User: The target is the tape measure chaperone.

Target sequence: MAKFKIKVGEKRPDFPLPIDFNTPDGKEATIVLIMKHVSQSDLNEMINRDEMTNLEFIKEMASGWELEDEFNDENIKWVAANYPAFVIAIPQTYIAALAGHRAKN

Starting minibinder: SKLEETIELAKKKKSGGNIKVLSFTYSVIKEYRNGELTDISEEEAKELIKEMIEILESKKDKSPEVQFIISELKELL

Co-folded model of the target and the binder:
């Protein structure tokens, strides 16, 4: 397996991130989001907003998902409405993945 | 503790539906279920969980996310 070589100033591609959460009926589920690179300060600013909708938040954080269904406004809204824990799980999962201790969980 | 910090954040927000409050609370719930809240006693943790429920129930926000978190917190008691 080739090591990843860091180059200063190089733009980073979006990356898959499994978002683990519980369904309303108590089952464990995962949706893999294709994450954008959002700075920790931008993420903190977004999650502190009182007026940000789940659709807006997901679209700011991600460019896609690995569900069979198309990543579009209608389907994103449906998933967020039916699986409220999914959206809630995104910030901590992302922070853990990207901070110096992202494997903390 | 992370639970105490999350309670302080929840007190500051007018809405219980704030994404940061809900996300941090959910993380604490998972840690508690896995036996990972080792910096406080079980008795202390349960008292703080009760306090968080009271704070969230006092808010006007009735979104599915808030209701899910309240339900999850109550299951820990």
């Amino acid at each position: 397996m080739a090591k990843f070589k860091i180059k200063v100033g190089e733009k980073r591609p979006d990356f898959p991130l499994p978002i683990d959460f519980n369904t309303p009926d108590g089952k464990e589920a995962t949706i893999v989001l294709i994450m954008k690179h959002v700075s920790q300060s931008d993420l903190n600013e977004m999650i502190n907003r009182d007026e940000m909708t789940n659709l807006e938040f997901i679209k700011e954080m991600a460019s896609g998902w690995e569900l069979e269904d198309e990543f579009n406004d209608e389907n994103i809204k449906w998933v967020a409405a039916n699986y409220p824990a999914f959206v809630i799980a995104i910030p901590q999962t992302y922070i853990a993945a990207l901070a110096g201790h992202r494997a903390k969980n | 503790s992370k639970l105490e910090e999350t309670i302080e954040l929840a007190k500051k927000k007018k809405s219980g539906g704030n994404i940061k409050v809900l996300s941090f609370t959910y993380s604490v719930i998972k840690e508690y279920r896995n036996g990972e809240l080792t910096d406080i006693s079980e008795e202390e943790a349960k008292e703080l969980i009760k306090e968080m429920i009271e704070i969230l129930e006092s808010k006007k926000d009735k979104s599915p996310e808030v209701q899910f978190i309240i339900s999850e917190l109550k299951e820990l008691l």

All structures and binding outcomes here are computational estimates, with nothing measured.

What does K20G+L22K do to the binder?

Advisor: It is predicted to diminish binding. Lys20 rests against the target's Ile47, which glycine hardly reaches. Lys22 gains a hydrogen bond to target Asn54 and packing against Ile88, but these apparently fail to compensate. The starting design remains the baseline.

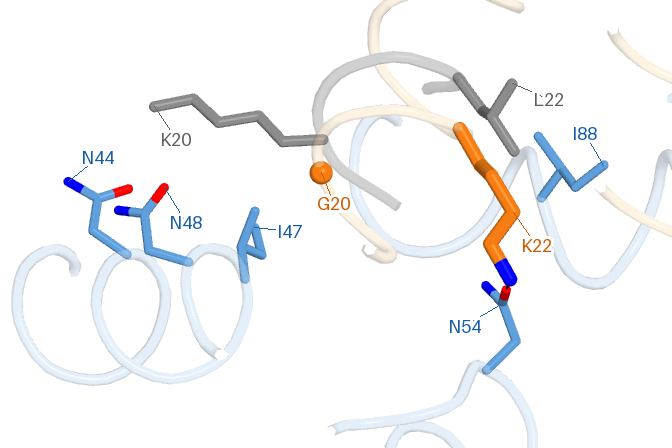
K20G+L22K, with old side chains gray, new ones orange, and target Asn44, Ile47, Asn48, Asn54 and Ile88 blue. Dashes in these pictures mark polar contacts in a single prediction; a bond that most other predictions lack is treated as absent in the text.

User: And K13P+L22S?

Advisor: This step comes out behind in the prediction. Proline removes Lys13's hydrogen bond to the target's Asn48 backbone and may constrain the binder's loop, although Ser22 gains a hydrogen bond to target Asn54.

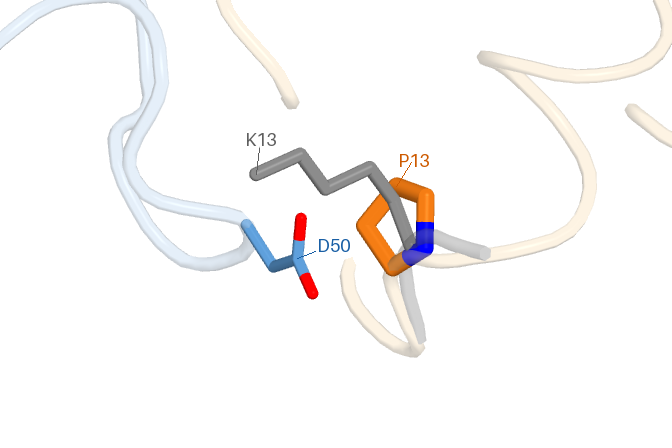
K13P near target Asp50, with the old binder overlaid on the new pose.

User: What about S23V+E65D?

Advisor: It is predicted to diminish binding sharply. Ser23 grazes target Ile88 and Gln92 in the baseline, and Glu65 leans on that same isoleucine. The variant cannot be placed reliably, so contacts cannot explain the loss.

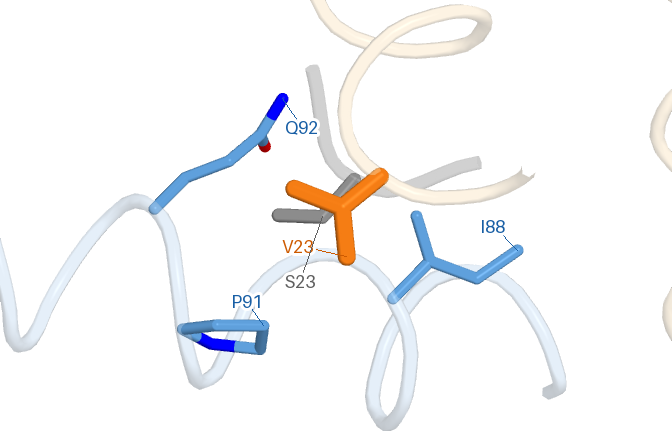
S23V beside target Ile88, Pro91 and Gln92.

User: How does S23A+I69Y fare?

Advisor: It falls far behind in the prediction, again with no dependable bound arrangement. Ile69 sits against target Ile88, where tyrosine may be too bulky, but the two substitutions cannot be separated.

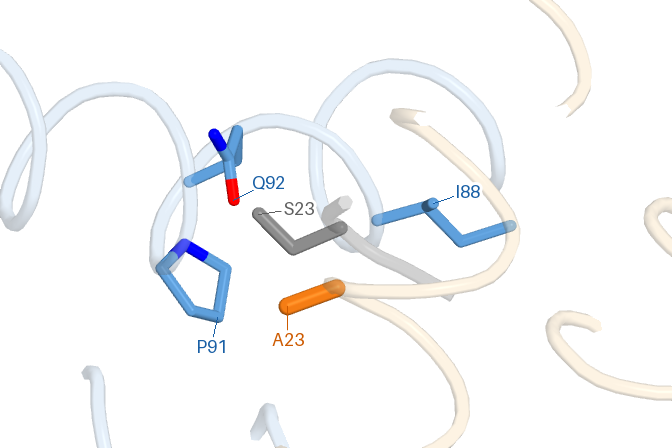
S23A beside target Ile88, Pro91 and Gln92.

User: What happens with T6V+I19L?

Advisor: The pair is predicted to boost binding and becomes the baseline. Leu19 meets target Ile47, Phe57 and Pro91 as isoleucine does, perhaps fitting this hydrophobic patch better. Binder position 6 makes no lasting contact either way. The binder's Asn18 gains a hydrogen bond to target Asp50, while contacts with target Pro84 and the Asn48 backbone are lost.

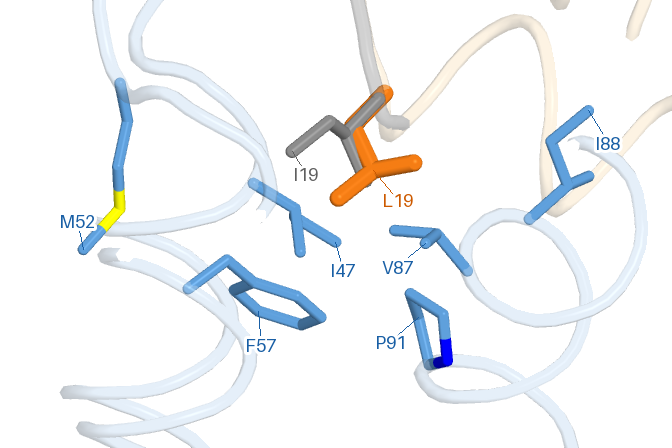
I19L among target Ile47, Met52, Phe57 and Pro91.

User: And N18D+S23T+K30Q?

Advisor: This comes out ahead in the prediction and is carried forward. The binder shifts, and its residue 18 trades hydrogen bonds with target Asn48 and Asp50 for a backbone pairing with Met52. Thr23 keeps target Pro91 but leaves Ile88, and Gln30 bonds to target Gln92 instead of the Asp20 backbone. Target Asp50 also gains hydrogen bonds from binder Lys13 and Gly17, plus a salt bridge with that lysine. A closer match between the two loops may explain the gain.

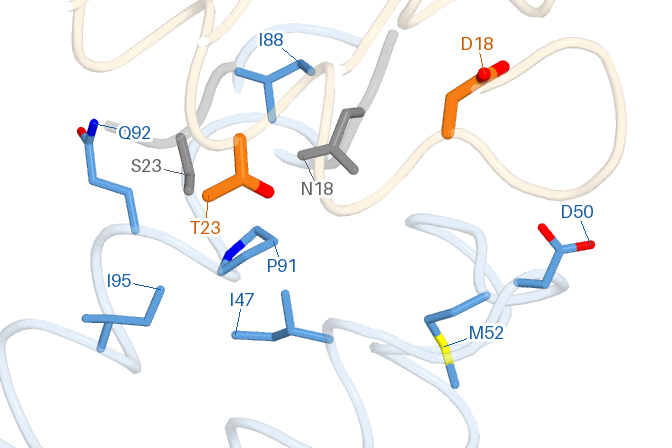
S23T and N18D with target Asp50, Met52, Pro91 and Gln92.

User: What does K13Y+G17L do?

Advisor: It is predicted to diminish binding greatly, and the binder's placement becomes uncertain. Both original residues hold target Asp50. Tyrosine cannot supply the salt bridge, and leucine may disfavor a loop shape that glycine allows.

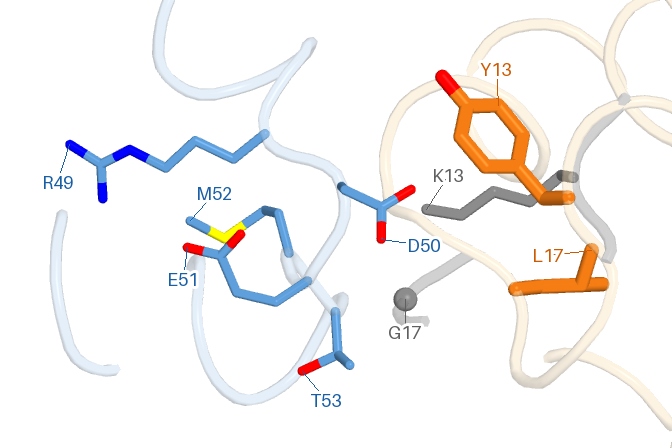
G17L and K13Y overlaid on the earlier pose, beside target Arg49 through Thr53.

User: How about F24M+F68L?

Advisor: The prediction puts it far behind. Binder position 24 has no steady contact before or after, and Leu68 retains target Pro84, Ala85 and Ile88. Farther away, the binder's loop loses hydrogen bonds to the backbone of target Asp50 and Met52, and binder Asp18 approaches the like-charged Asp50. The local contacts do not explain that disturbance.

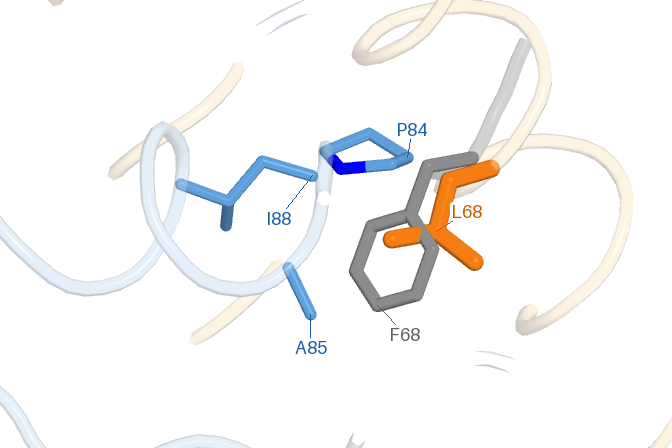
F68L against target Pro84, Ala85 and Ile88.

User: And T23W+E65A?

Advisor: This step is predicted to diminish binding substantially. Trp23 extends beyond target Pro91 to Gln92 and Ile95, while Ala65 keeps target Ile88 but loses Asn54. The same loop hydrogen bonds disappear, suggesting that extra packing does not make up for an unseated loop.

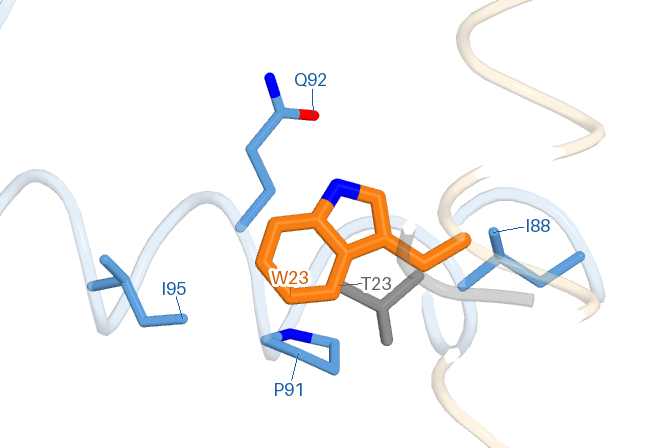
T23W with target Ile88, Pro91, Gln92 and Ile95.

User: What about L19Y+Y26M?

Advisor: It comes out far behind in the prediction. Tyr19 keeps target Met52, Asn54, Phe57 and Pro91 but gives up Ile47 and Thr53, perhaps because its ring fits poorly. Met26 still touches target Ile88. Those loop hydrogen bonds are again lost.

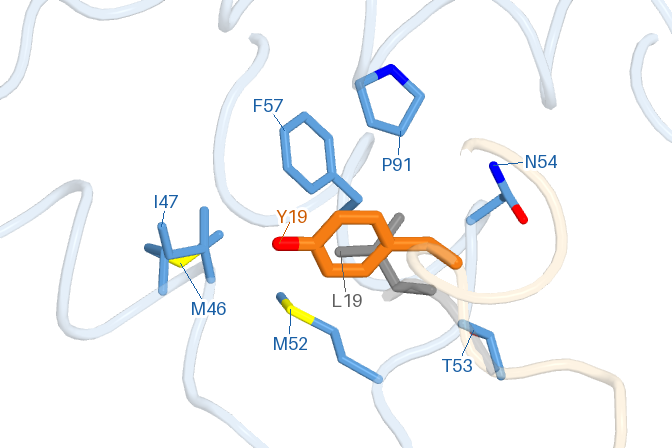
L19Y among target Ile47, Met52, Thr53, Asn54, Phe57 and Pro91.

User: How does G16A+L19M+L22R do?

Advisor: These substitutions are predicted to diminish binding markedly. Met19 retains only target Ile47 and Phe57, and Arg22 exchanges packing against target Ile88 for a hydrogen bond to Asn54. Ala16 loses glycine's faint touch on target Asp50, and binder Lys13 and Gly17 lose their bonds to it.

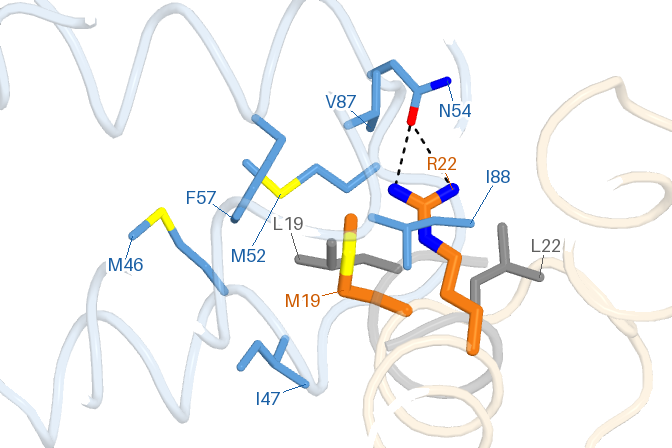
L19M and L22R with target Ile47, Met52, Asn54, Phe57 and Ile88.

User: And S15R+Y26W?

Advisor: It comes out ahead in the prediction, making it the new baseline. Where Ser15 only brushes target Asp50, Arg15 forms a salt bridge with target Glu51 and lies against Thr53. Positive charge plausibly suits this acidic loop. Trp26 covers target Ile88 as tyrosine does, and its larger ring may also contribute.

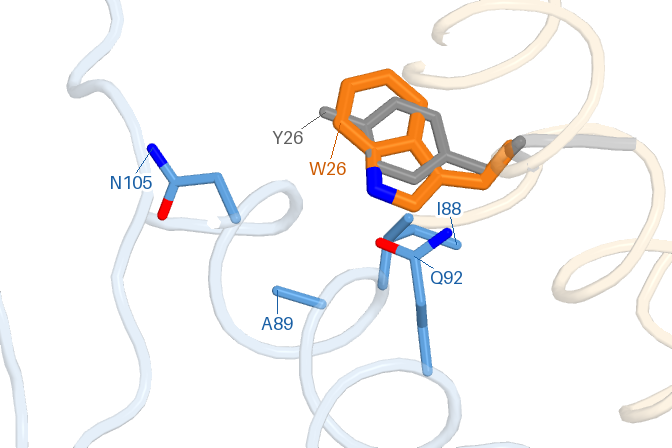
Y26W near target Ile88, Ala89, Gln92 and Asn105.

User: What does K14E+L19A do?

Advisor: It is predicted to diminish binding. Ala19 stays against target Met52, Thr53 and Asn54 but no longer reaches Ile47, Phe57 or Pro91, probably leaving that patch underfilled. Binder position 14 has no steady contact in either form.

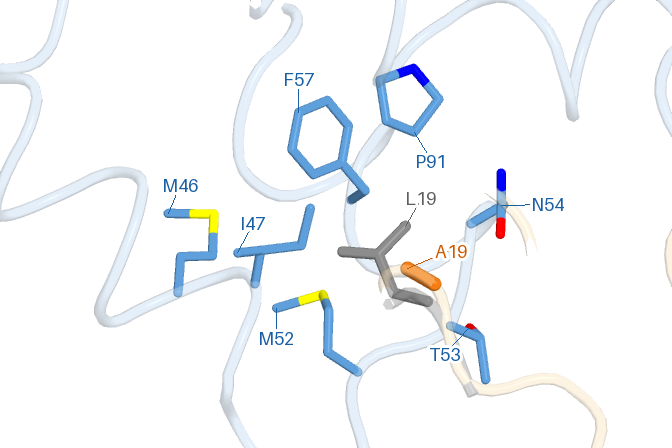
L19A among target Ile47, Met52, Thr53, Asn54, Phe57 and Pro91.

User: How about K13P+P64L+F68Y?

Advisor: In the prediction it lands far behind. Pro13 forfeits the salt bridge to target Asp50, and Leu64 keeps target Ala81 but loses Ala80. Tyr68 preserves phenylalanine's partners, while binder Gln30 loses its hydrogen bond to target Gln92.

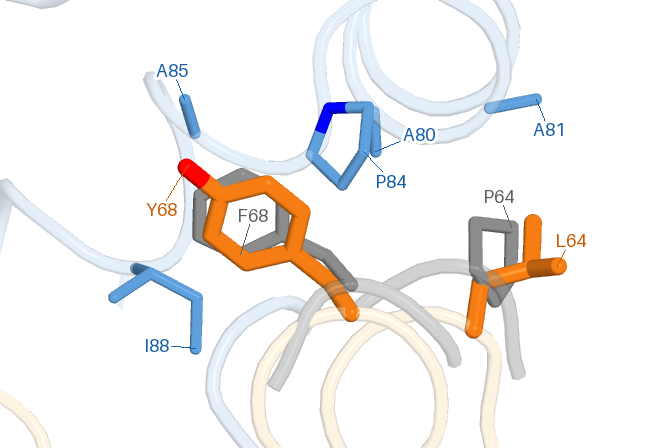
F68Y and P64L with target Ala80, Ala81, Pro84, Ala85 and Ile88.

User: And L19N+F68W?

Advisor: This pair is predicted to diminish binding severely, leaving no trustworthy placement. Both original residues cover nonpolar target surfaces, so asparagine may be too polar or tryptophan too large.

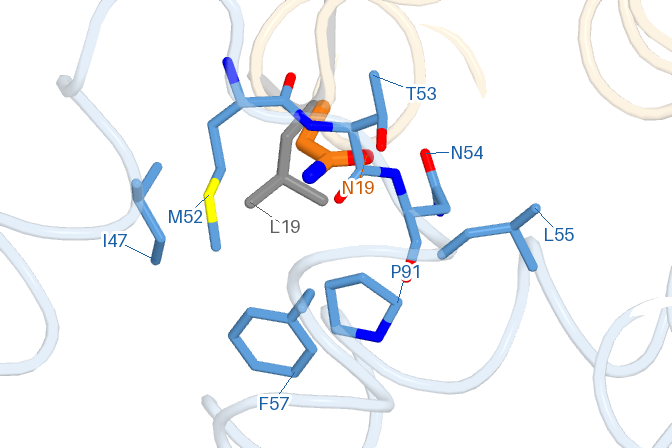
L19N overlaid on the earlier pose, among target Ile47, Met52, Phe57 and Pro91.

User: What about R15Q+L19Y?

Advisor: It comes out far behind in the prediction. Gln15 replaces the salt bridge to target Glu51 with a backbone hydrogen bond, and Tyr19 again loses target Ile47 and Thr53. Binder Lys20 loses its hydrogen bond to target Asn48, and binder Leu22 and Thr23 lose their packing, suggesting a displaced helix.

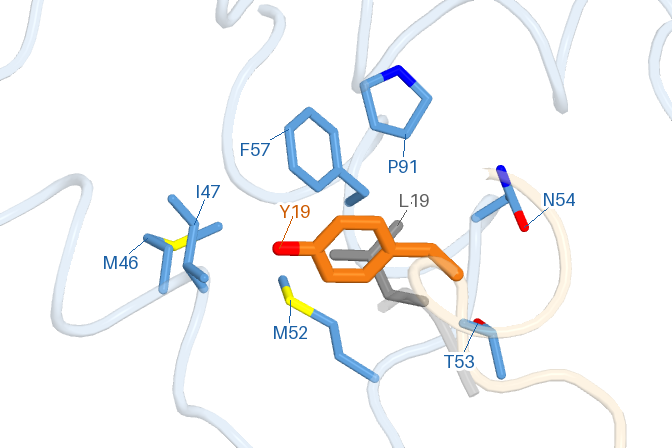
L19Y beside target Ile47, Met52, Thr53, Asn54, Phe57 and Pro91.

User: Which design is best overall?

Advisor: The one carrying T6V+S15R+N18D+I19L+S23T+Y26W+K30Q comes out far ahead of the start in the prediction, with a confidently modelled interface.

Final sequence: SKLEEVIELAKKKKRGGDLKVLTFTWSVIQEYRNGELTDISEEEAKELIKEMIEILESKKDKSPEVQFIISELKELL

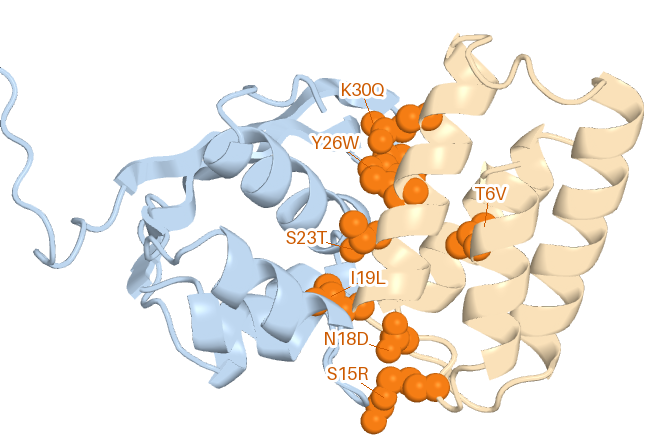
The final complex, with the target pale blue, the binder pale orange and side chains that differ from the start as orange spheres.

User: What does this target want from a binder?

Advisor: The predictions favor leucine at binder position 19, packed among target Ile47, Phe57 and Pro91 and paired with the Met52 backbone. They also favor positive side chains at binder positions 13 and 15, facing target Asp50 and Glu51.

Binder Leu22, Trp26, Phe68 and Ile69 supply hydrophobic cover for target Ile88, joined by binder Glu65. Compact Thr23 and Pro64 on the binder meet target Pro91 and the Ala80–Ala81 pair, while its polar Lys20 and Gln30 hydrogen-bond to target Asn48 and Gln92.

The predictions argue against proline at binder position 13, a small, polar or aromatic residue at 19, replacing Phe68, and changes that unseat the binder's loop. Every step combines substitutions, so these preferences for individual positions remain inferences.